# Fitting a nanobody to a phosphoglycolate phosphatase

A phenylalanine set between an aspartate and a glutamate marks a loop of our target, the chromosomal phosphoglycolate phosphatase from Bacillota. Our binder is a nanobody of 113 residues. Every structure and binding effect described here is predicted by computation, and none is measured at the bench.

Target sequence: MNIDSIIFDLDGTLWDSTEGVLESWNQTMEKFSEIRKELTVEDIKGVMGLTIEDIAVKLFPDLDDRQRLNIIKQCCEDECKLLEVKGGVLFPKLEEVLKELSKKYKLFIVSNCQCGYIEAFFKAHKLEEYFVDFENPGRTGLTKGENIKLVMERNNLKSSIYVGDTAGDQKAAKVAGIPFIYARYGFGEVNEYDYIMDSFEELLEIV

Starting nanobody: QVQLQESGGGLVQPGGSLRLSCAASGTIVSLTSMGWYRQAPGKERELVASIMRGGTILYAESVEGRFTISRDNVKNTLYLQMNSLKPEDTAMYYCRDKLKMSWGQGTQVTVSS

Folding the sequences together gives this model.
Amino acid sequence: MNIDSIIFDLDGTLWDSTEGVLESWNQTMEKFSEIRKELTVEDIKGVMGLTIEDIAVKLFPDLDDRQRLNIIKQCCEDECKLLEVKGGVLFPKLEEVLKELSKKYKLFIVSNCQCGYIEAFFKAHKLEEYFVDFENPGRTGLTKGENIKLVMERNNLKSSIYVGDTAGDQKAAKVAGIPFIYARYGFGEVNEYDYIMDSFEELLEIV
Amino acid sequence: QVQLQESGGGLVQPGGSLRLSCAASGTIVSLTSMGWYRQAPGKERELVASIMRGGTILYAESVEGRFTISRDNVKNTLYLQMNSLKPEDTAMYYCRDKLKMSWGQGTQVTVSS
């Protein structure tokens, strides 16, 4: 394959943060009297990869937009604090694969998260050395596809591939005009992809 | 192509300070992701500090609070201010342009006990 760079989604592609996110969000929501339901693992898995606005609508359909955004913003702030200490669950052989890939390719993260989340991943797992740049809508206000294009442009990337686990990731890759590798071990179901992998280690055979 | 030239290393006593410089040409330090790495004898090269293109600064846990990475866009130079130096900081220090995948030649830092 003739590429110079690999751009990754985060949740469901590099790590599973479900337990930490769930713990953090339930603790935060105890502070809000308008909340009467405790979130489940299934609730968190069902929103992984969505924008913060879409997550808020899906999880709190009975609240107004101001209430939704206030709660979810606090959840995102508190989760970064917890995750930078606790970490998530890295998919098997993650660092070994990243180390090998970084010898041949420039590596990037583009994720639908708020500011601080990707930094928490780096700090908890000490993985920042393998990556050149990253982006998220919390900093740019742009869609995932637009952020992929932005990262490619500002880093002068000639031929990139996107790795993700949800239909939103596939659509983002299509918007950016680059091939998509479906991480089937993640959270979503995707019916359209250029390549598929059932473990992160398989990426070494694909690229 | 990209040339990175480190300077400022030397011999220093524990608790002392050094400032490393990395003069860059063929790249612009403010428009790329830069890092300082070090390699002690018999060990693998490790990240010490990085400043990504977007301005995010990350430090290895072992140097956080003691080292400061910065850049001067006018001089096109990357810096590493190293304070409260310990014998464990003894290593060859390398500047890297992470986007261009380019390394400097290194500058030796020796902290004598």

Numbering runs sequentially along each chain and follows no antibody scheme. Each design is built on, and compared with, the best one so far, which we call the template.

## CDR2 and the CDR3 leucine

Problem: Is p.Leu58Ile, in CDR2, likely to make the binder stickier toward the target?

Solution: No, it is likely less sticky. The change only moves a branch closer to the backbone, and since neither version docks reliably, no contact explains the loss. Leu58 stays.

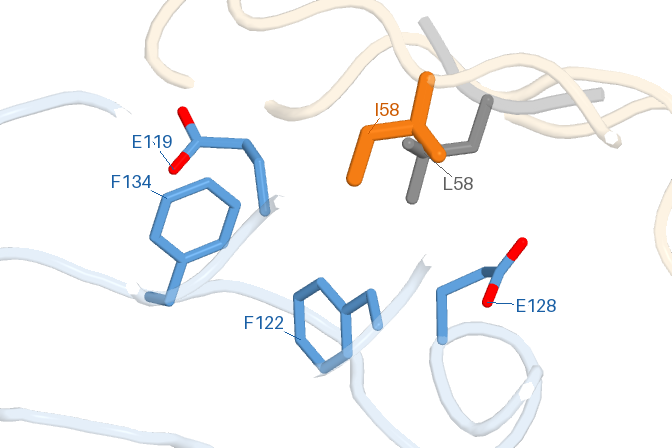
The p.Leu58Ile change, with the old side chain gray, the new one orange, and target Glu119, Phe122, Glu128 and Phe134 blue. Each close-up shows one of several predicted models, with close polar atoms joined by dashes; the description keeps to bonds found in a majority of the models.

Problem: What consequence do p.Arg53Lys in CDR2 and p.Leu99Pro in CDR3 together have for binding?

Solution: Predicted binding becomes weaker. Lysine keeps the positive charge, while proline constrains the backbone. With no settled complex before or after, we cannot assign the loss to either, and both are dropped.

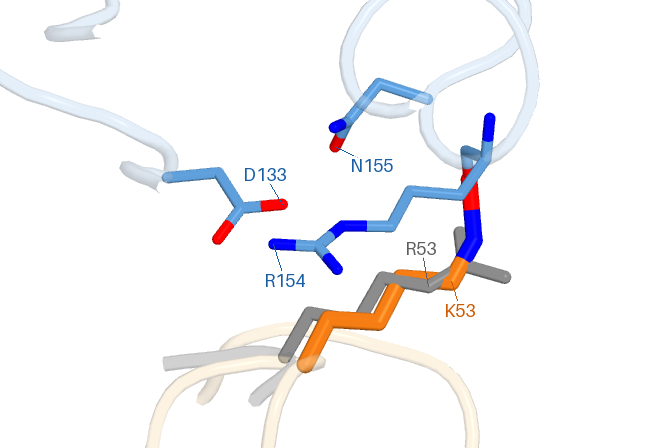
The p.Arg53Lys change beside target Asp133, Arg154 and Asn155.

Problem: Does the p.Tyr59Lys design, altered in CDR2, gain or lose affinity?

Solution: It gains predicted affinity and becomes the template. The binder now takes a definite position on the target, yet its Lys59 makes no lasting contact there. The benefit may be indirect; the contacts do not explain it.

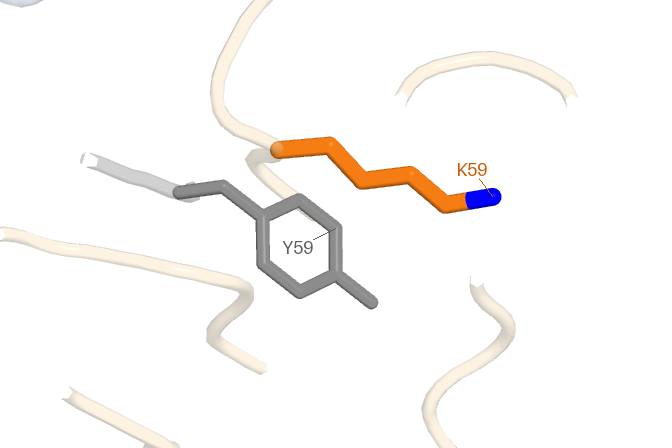
The p.Tyr59Lys change, with no target residue near enough to draw.

Problem: What happens to affinity when p.Gly54His in CDR2 and p.Leu99Glu are introduced together?

Solution: Predicted affinity holds about steady, so the template stands. Binder Gly54 hydrogen-bonds through its backbone to target Arg139; histidine instead bonds to target Asp133 and Arg154 and lies against both arginines. Binder Leu99 rests on target Lys106, Val132 and Asn155; glutamate keeps Val132 and forms a salt bridge with Lys106, but leaves Asn155. Binder Met101 also reaches target Ser102. Gains and losses may cancel.

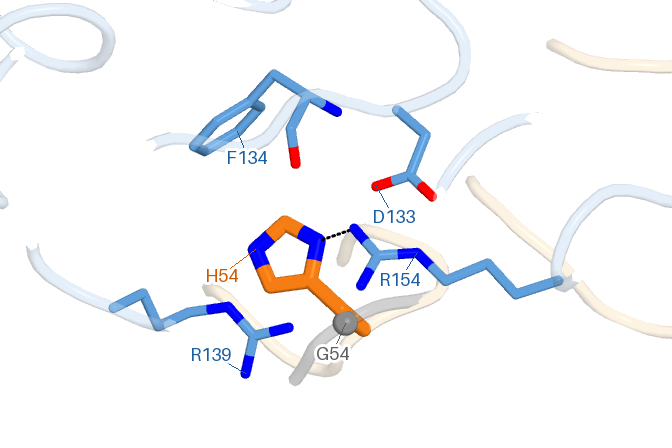
The p.Gly54His change among target Asp133, Phe134, Arg139 and Arg154.

## Around target Val132 and Arg154

Problem: Are p.Ser33Tyr in CDR1 and p.Leu58Ser likely to make the binder stickier?

Solution: No, it is likely far less sticky, and no reliable complex emerges. In the template, Ser33 hydrogen-bonds to the backbone of target Val132, and Leu58 covers target Glu119, Phe122 and Glu128. Tyrosine may crowd the first site and serine underfill the second, but the pair does not separate these effects.

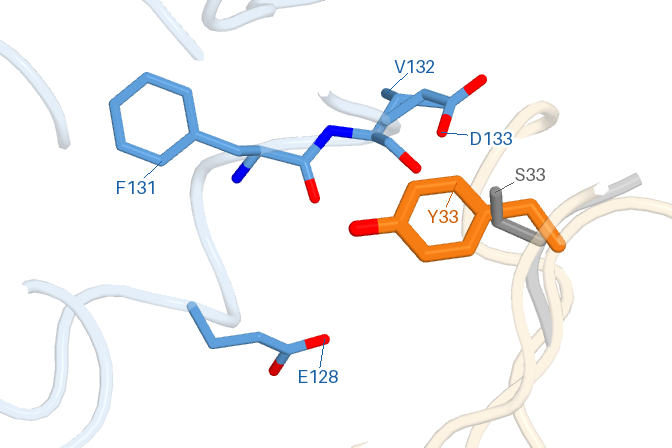
The p.Ser33Tyr change, laid onto the template's pose, with target Glu128, Phe131, Val132 and Asp133.

Problem: What does p.Leu99Ile do to binding?

Solution: Modelled binding becomes much weaker. Leucine's fit against target Lys106, Val132 and Asn155 gives way to an uncertain placement of the whole binder. The two side chains are isomers, so shape appears to matter here beyond size and hydrophobicity.

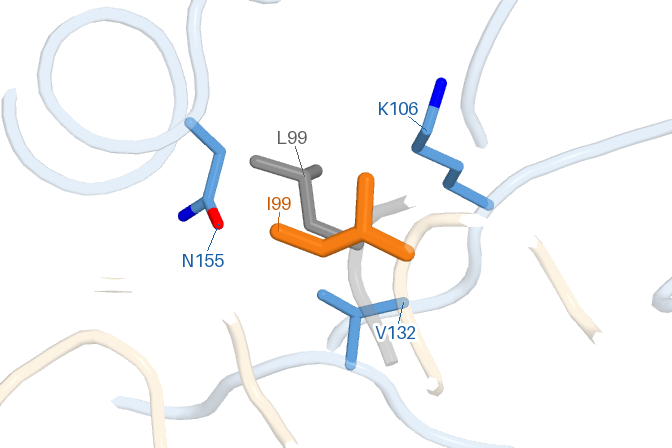
The p.Leu99Ile change beside target Lys106, Val132 and Asn155.

Problem: Does the p.Arg53Asp design gain or lose affinity?

Solution: It loses predicted affinity. Binder Arg53 lies along target Arg154 and hydrogen-bonds to its backbone. We might expect an acid to suit that positive neighbor, but the aspartate design finds no dependable position. Perhaps its short, polar side chain cannot replace the packing.

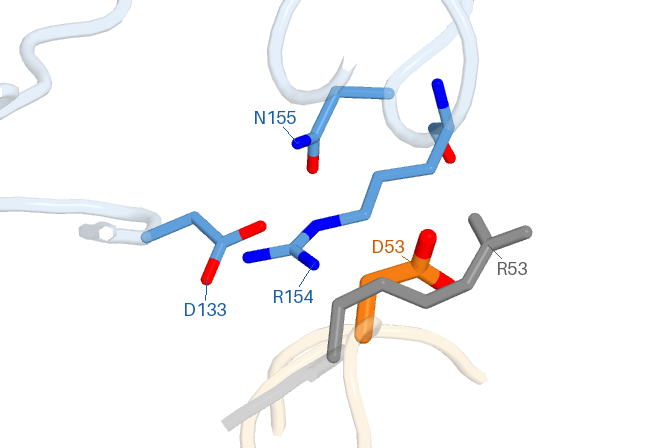
The p.Arg53Asp change near target Asp133, Arg154 and Asn155.

Problem: What happens to affinity when p.Lys98Pro enters CDR3?

Solution: Computed affinity falls sharply. Binder Lys98 forms a salt bridge with target Glu128, hydrogen-bonds to the backbone of Phe131 and leans on Val132. With proline, the docking is unresolved. Proline has neither the charge nor the reach, and it may also distort the loop. The template still carries only p.Tyr59Lys.

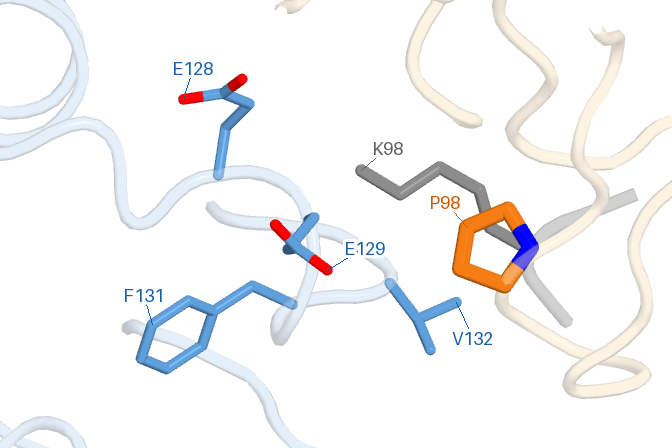
The p.Lys98Pro change with target Glu128, Glu129, Phe131 and Val132.

## Along the target's Phe134 loop and Lys106 strand

Problem: Are p.Ile28Thr in CDR1 and p.Gly54His likely to make the binder stickier?

Solution: Yes, it is likely stickier, and both changes join the template. Binder position 28 has no persistent target contact before or after. At position 54, glycine's backbone bond to target Arg139 gives way to a histidine that hydrogen-bonds to target Asp133 and sits against Phe134 and Arg139. Binder Tyr37 loses its bond to target Glu128. A ring that both packs and bonds is a plausible source of the gain, but neither change is tested alone.

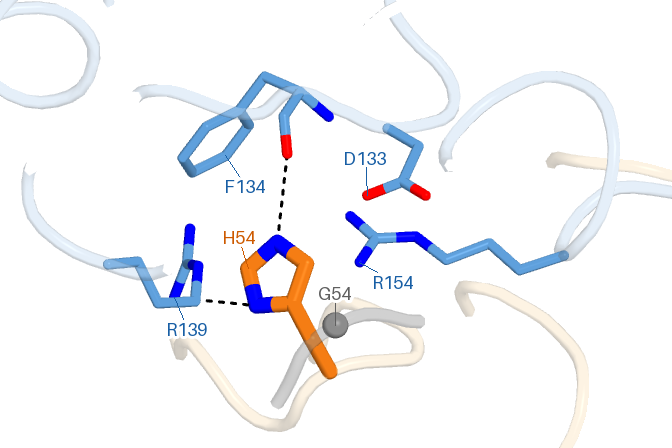
The p.Gly54His change facing target Asp133, Phe134, Arg139 and Arg154.

Problem: What consequence does p.Leu99Thr have for binding?

Solution: Predicted binding becomes weaker. Where leucine nestles against target Lys106, Val132 and Asn155, the smaller, more polar threonine only grazes the first two. Binder Tyr37 regains its bond to target Glu128, apparently too little to repay the lost packing.

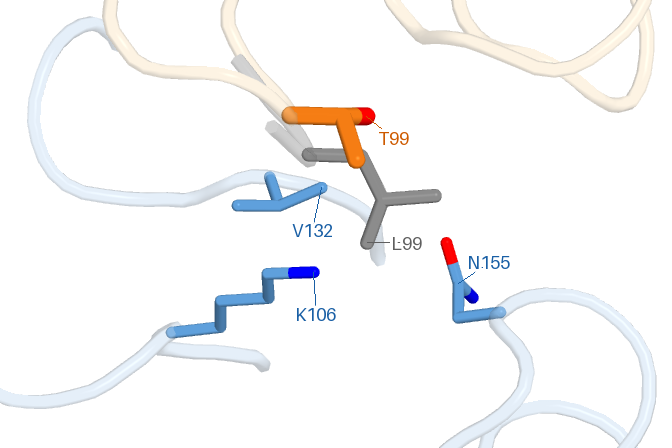
The p.Leu99Thr change near target Lys106, Val132 and Asn155.

Problem: Does the p.Leu99Val design gain or lose affinity?

Solution: It loses a great deal of predicted affinity. Leucine's contacts with target Lys106, Val132 and Asn155 are replaced by no clear binding mode. Valine, like isoleucine, branches next to the backbone, but so does threonine, which costs less. Branching therefore cannot be the whole explanation.

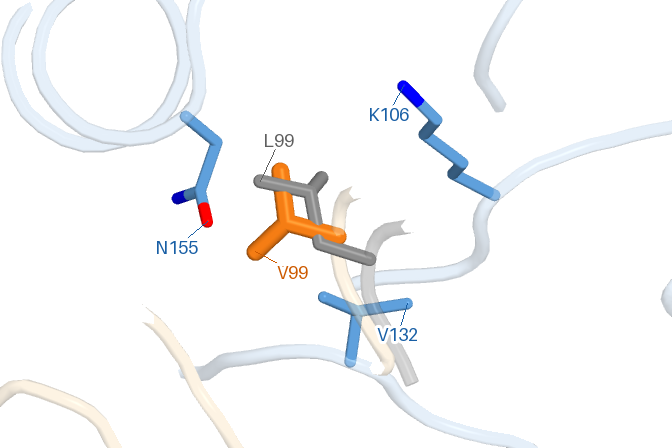
The p.Leu99Val change with target Lys106, Val132 and Asn155.

Problem: What happens to affinity when p.Arg53Gln and p.Lys98Pro come together?

Solution: Computed affinity falls steeply, and the binder's placement becomes uncertain. In this template, Arg53 packs and bonds with target Arg154, while Lys98 bonds to the backbones of target Glu128 and Phe131 and touches Val132. Proline alone does severe damage on the earlier template, so it could account for this loss, and we learn little about glutamine.

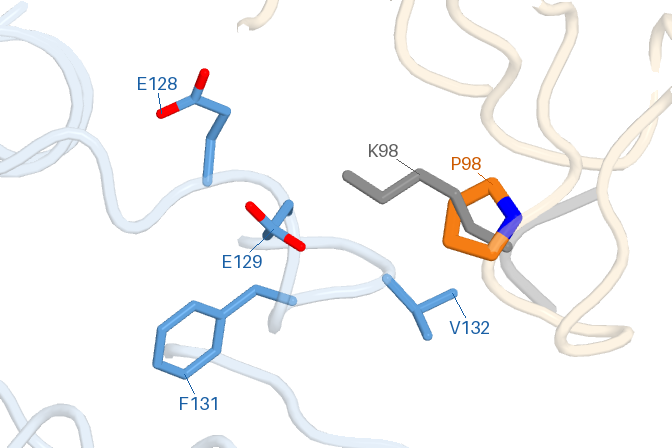
The p.Lys98Pro change beside target Glu128, Glu129, Phe131 and Val132.

Problem: Is p.His54Leu likely to make the binder stickier?

Solution: No, it is likely far less sticky. Histidine bonds to target Asp133 while resting on Phe134 and Arg139; with leucine, no convincing complex forms. A side chain unable to hydrogen-bond probably fits poorly among these charged groups.

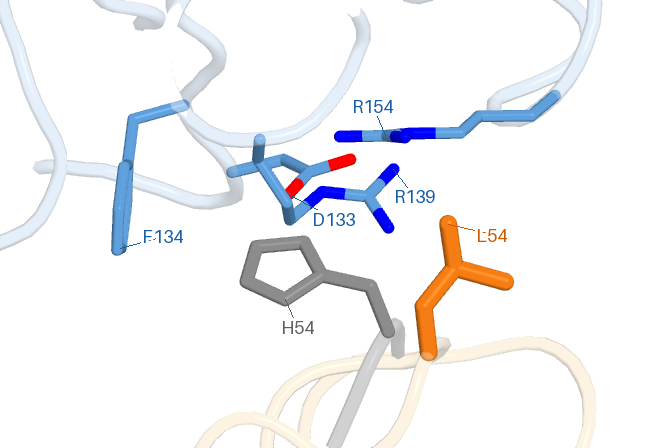
The p.His54Leu change among target Asp133, Phe134, Arg139 and Arg154.

Problem: What does p.Leu99Gly mean for binding?

Solution: Modelled binding becomes weaker. Leucine's packing against target Lys106, Val132 and Asn155 is traded for a backbone hydrogen bond to Lys106. Binder Tyr37 and His54 gain bonds to target Glu128 and Arg154, respectively, but these seem not to make up for the missing side chain. Leu99 stays.

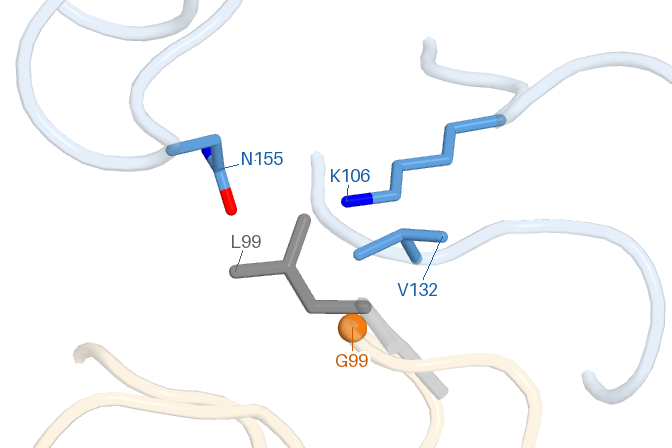
The p.Leu99Gly change beside target Lys106, Val132 and Asn155.

## CDR1 and CDR2 near target Asp133

Problem: Does the p.Ser33Phe design gain or lose affinity?

Solution: It loses heavily in predicted affinity. Serine's hydrogen bond to the backbone of target Val132 goes, along with any well-defined docking. Here the change stands alone, and it agrees with the tyrosine design: this position probably has no room for a ring.

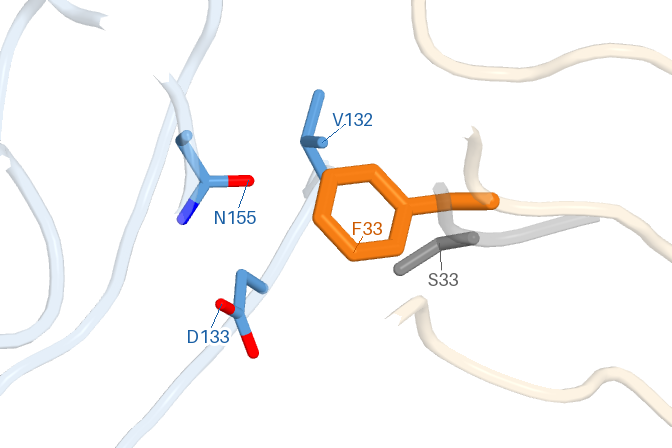
The p.Ser33Phe change near target Val132, Asp133 and Asn155.

Problem: What happens to affinity when p.Met52Phe is introduced into CDR2?

Solution: Predicted affinity rises, and this design becomes the template. Methionine touches only target Phe134, whereas phenylalanine also reaches Phe122, Glu128, Val132 and Asp133. The broad, rigid ring probably fills this partly aromatic surface better. Meanwhile, binder Leu58 slips off target Glu119, and the positive charge of binder Arg53 comes close to that of target Arg154.

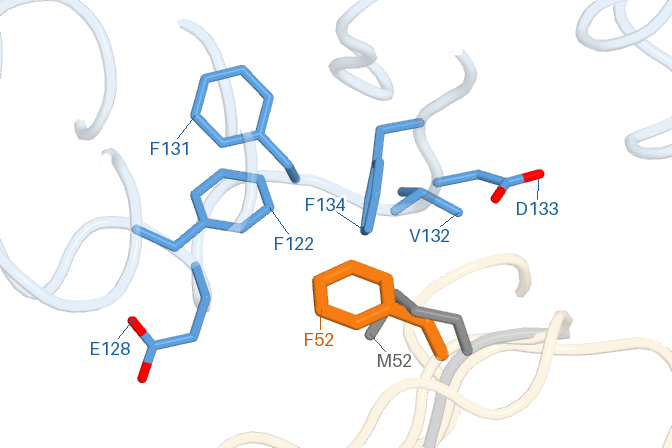
The p.Met52Phe change with target Phe122, Glu128, Phe131, Val132, Asp133 and Phe134.

Problem: Is p.Arg53Ile likely to make the binder stickier?

Solution: Yes, it is likely stickier, and the change is kept. Isoleucine gives up the bond to the backbone of target Arg154, but still lies against that residue without bringing a like charge. Elsewhere, binder Ser50 bonds to target Glu128, binder His54 meets target Arg154, and binder Leu58 returns to target Glu119. Aspartate also removes the positive charge yet fares worse on an earlier template, so the benefit probably requires hydrophobic packing as well as relief from repulsion.

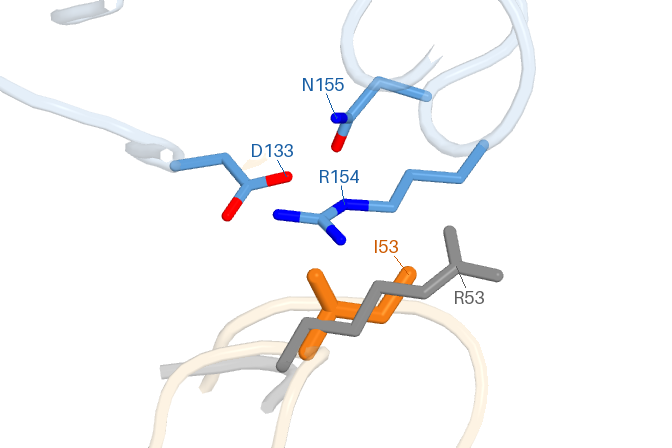
The p.Arg53Ile change beside target Asp133, Arg154 and Asn155.

## The whole interface

The best design carries p.Ile28Thr, p.Met52Phe, p.Arg53Ile, p.Gly54His and p.Tyr59Lys. It is predicted to bind far better than the starting nanobody, and its interface is modelled with confidence.

Final sequence: QVQLQESGGGLVQPGGSLRLSCAASGTTVSLTSMGWYRQAPGKERELVASIFIHGTILKAESVEGRFTISRDNVKNTLYLQMNSLKPEDTAMYYCRDKLKMSWGQGTQVTVSS

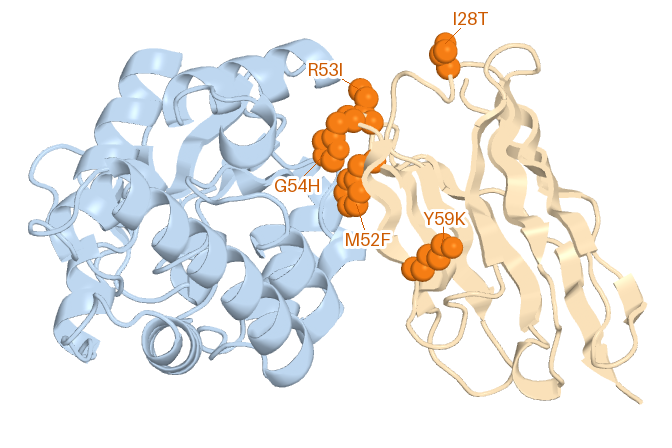
The final complex, with the target pale blue, the binder pale orange, and side chains that differ from the start as orange spheres.

What, then, does this target want? In CDR2, the predictions favor an aromatic ring at binder position 52 against target Phe122 and Phe134, and an uncharged, hydrophobic side chain at 53 along target Arg154. They favor histidine at 54, which in the final complex both packs and hydrogen-bonds, now to target Arg139 and the backbone of Phe134. Leucine is preferred at binder position 58, over target Glu119, Phe122, Lys123 and Glu128, and lysine at 59, for reasons the contacts leave open.

In the other loops, the predictions favor a small serine at 33 and a long, positive lysine at 98, both bonding to the target's backbone, with leucine at 99 against target Lys106, Val132 and Asn155. Target Glu128 serves as a polar hub for binder Tyr37, Ser50 and Lys98.

They disfavor aromatic bulk at binder position 33, aspartate at 53, leucine at 54, isoleucine at 58 and proline at 98. At 99 they disfavor glycine and threonine, and still more isoleucine and valine, however closely those two resemble leucine.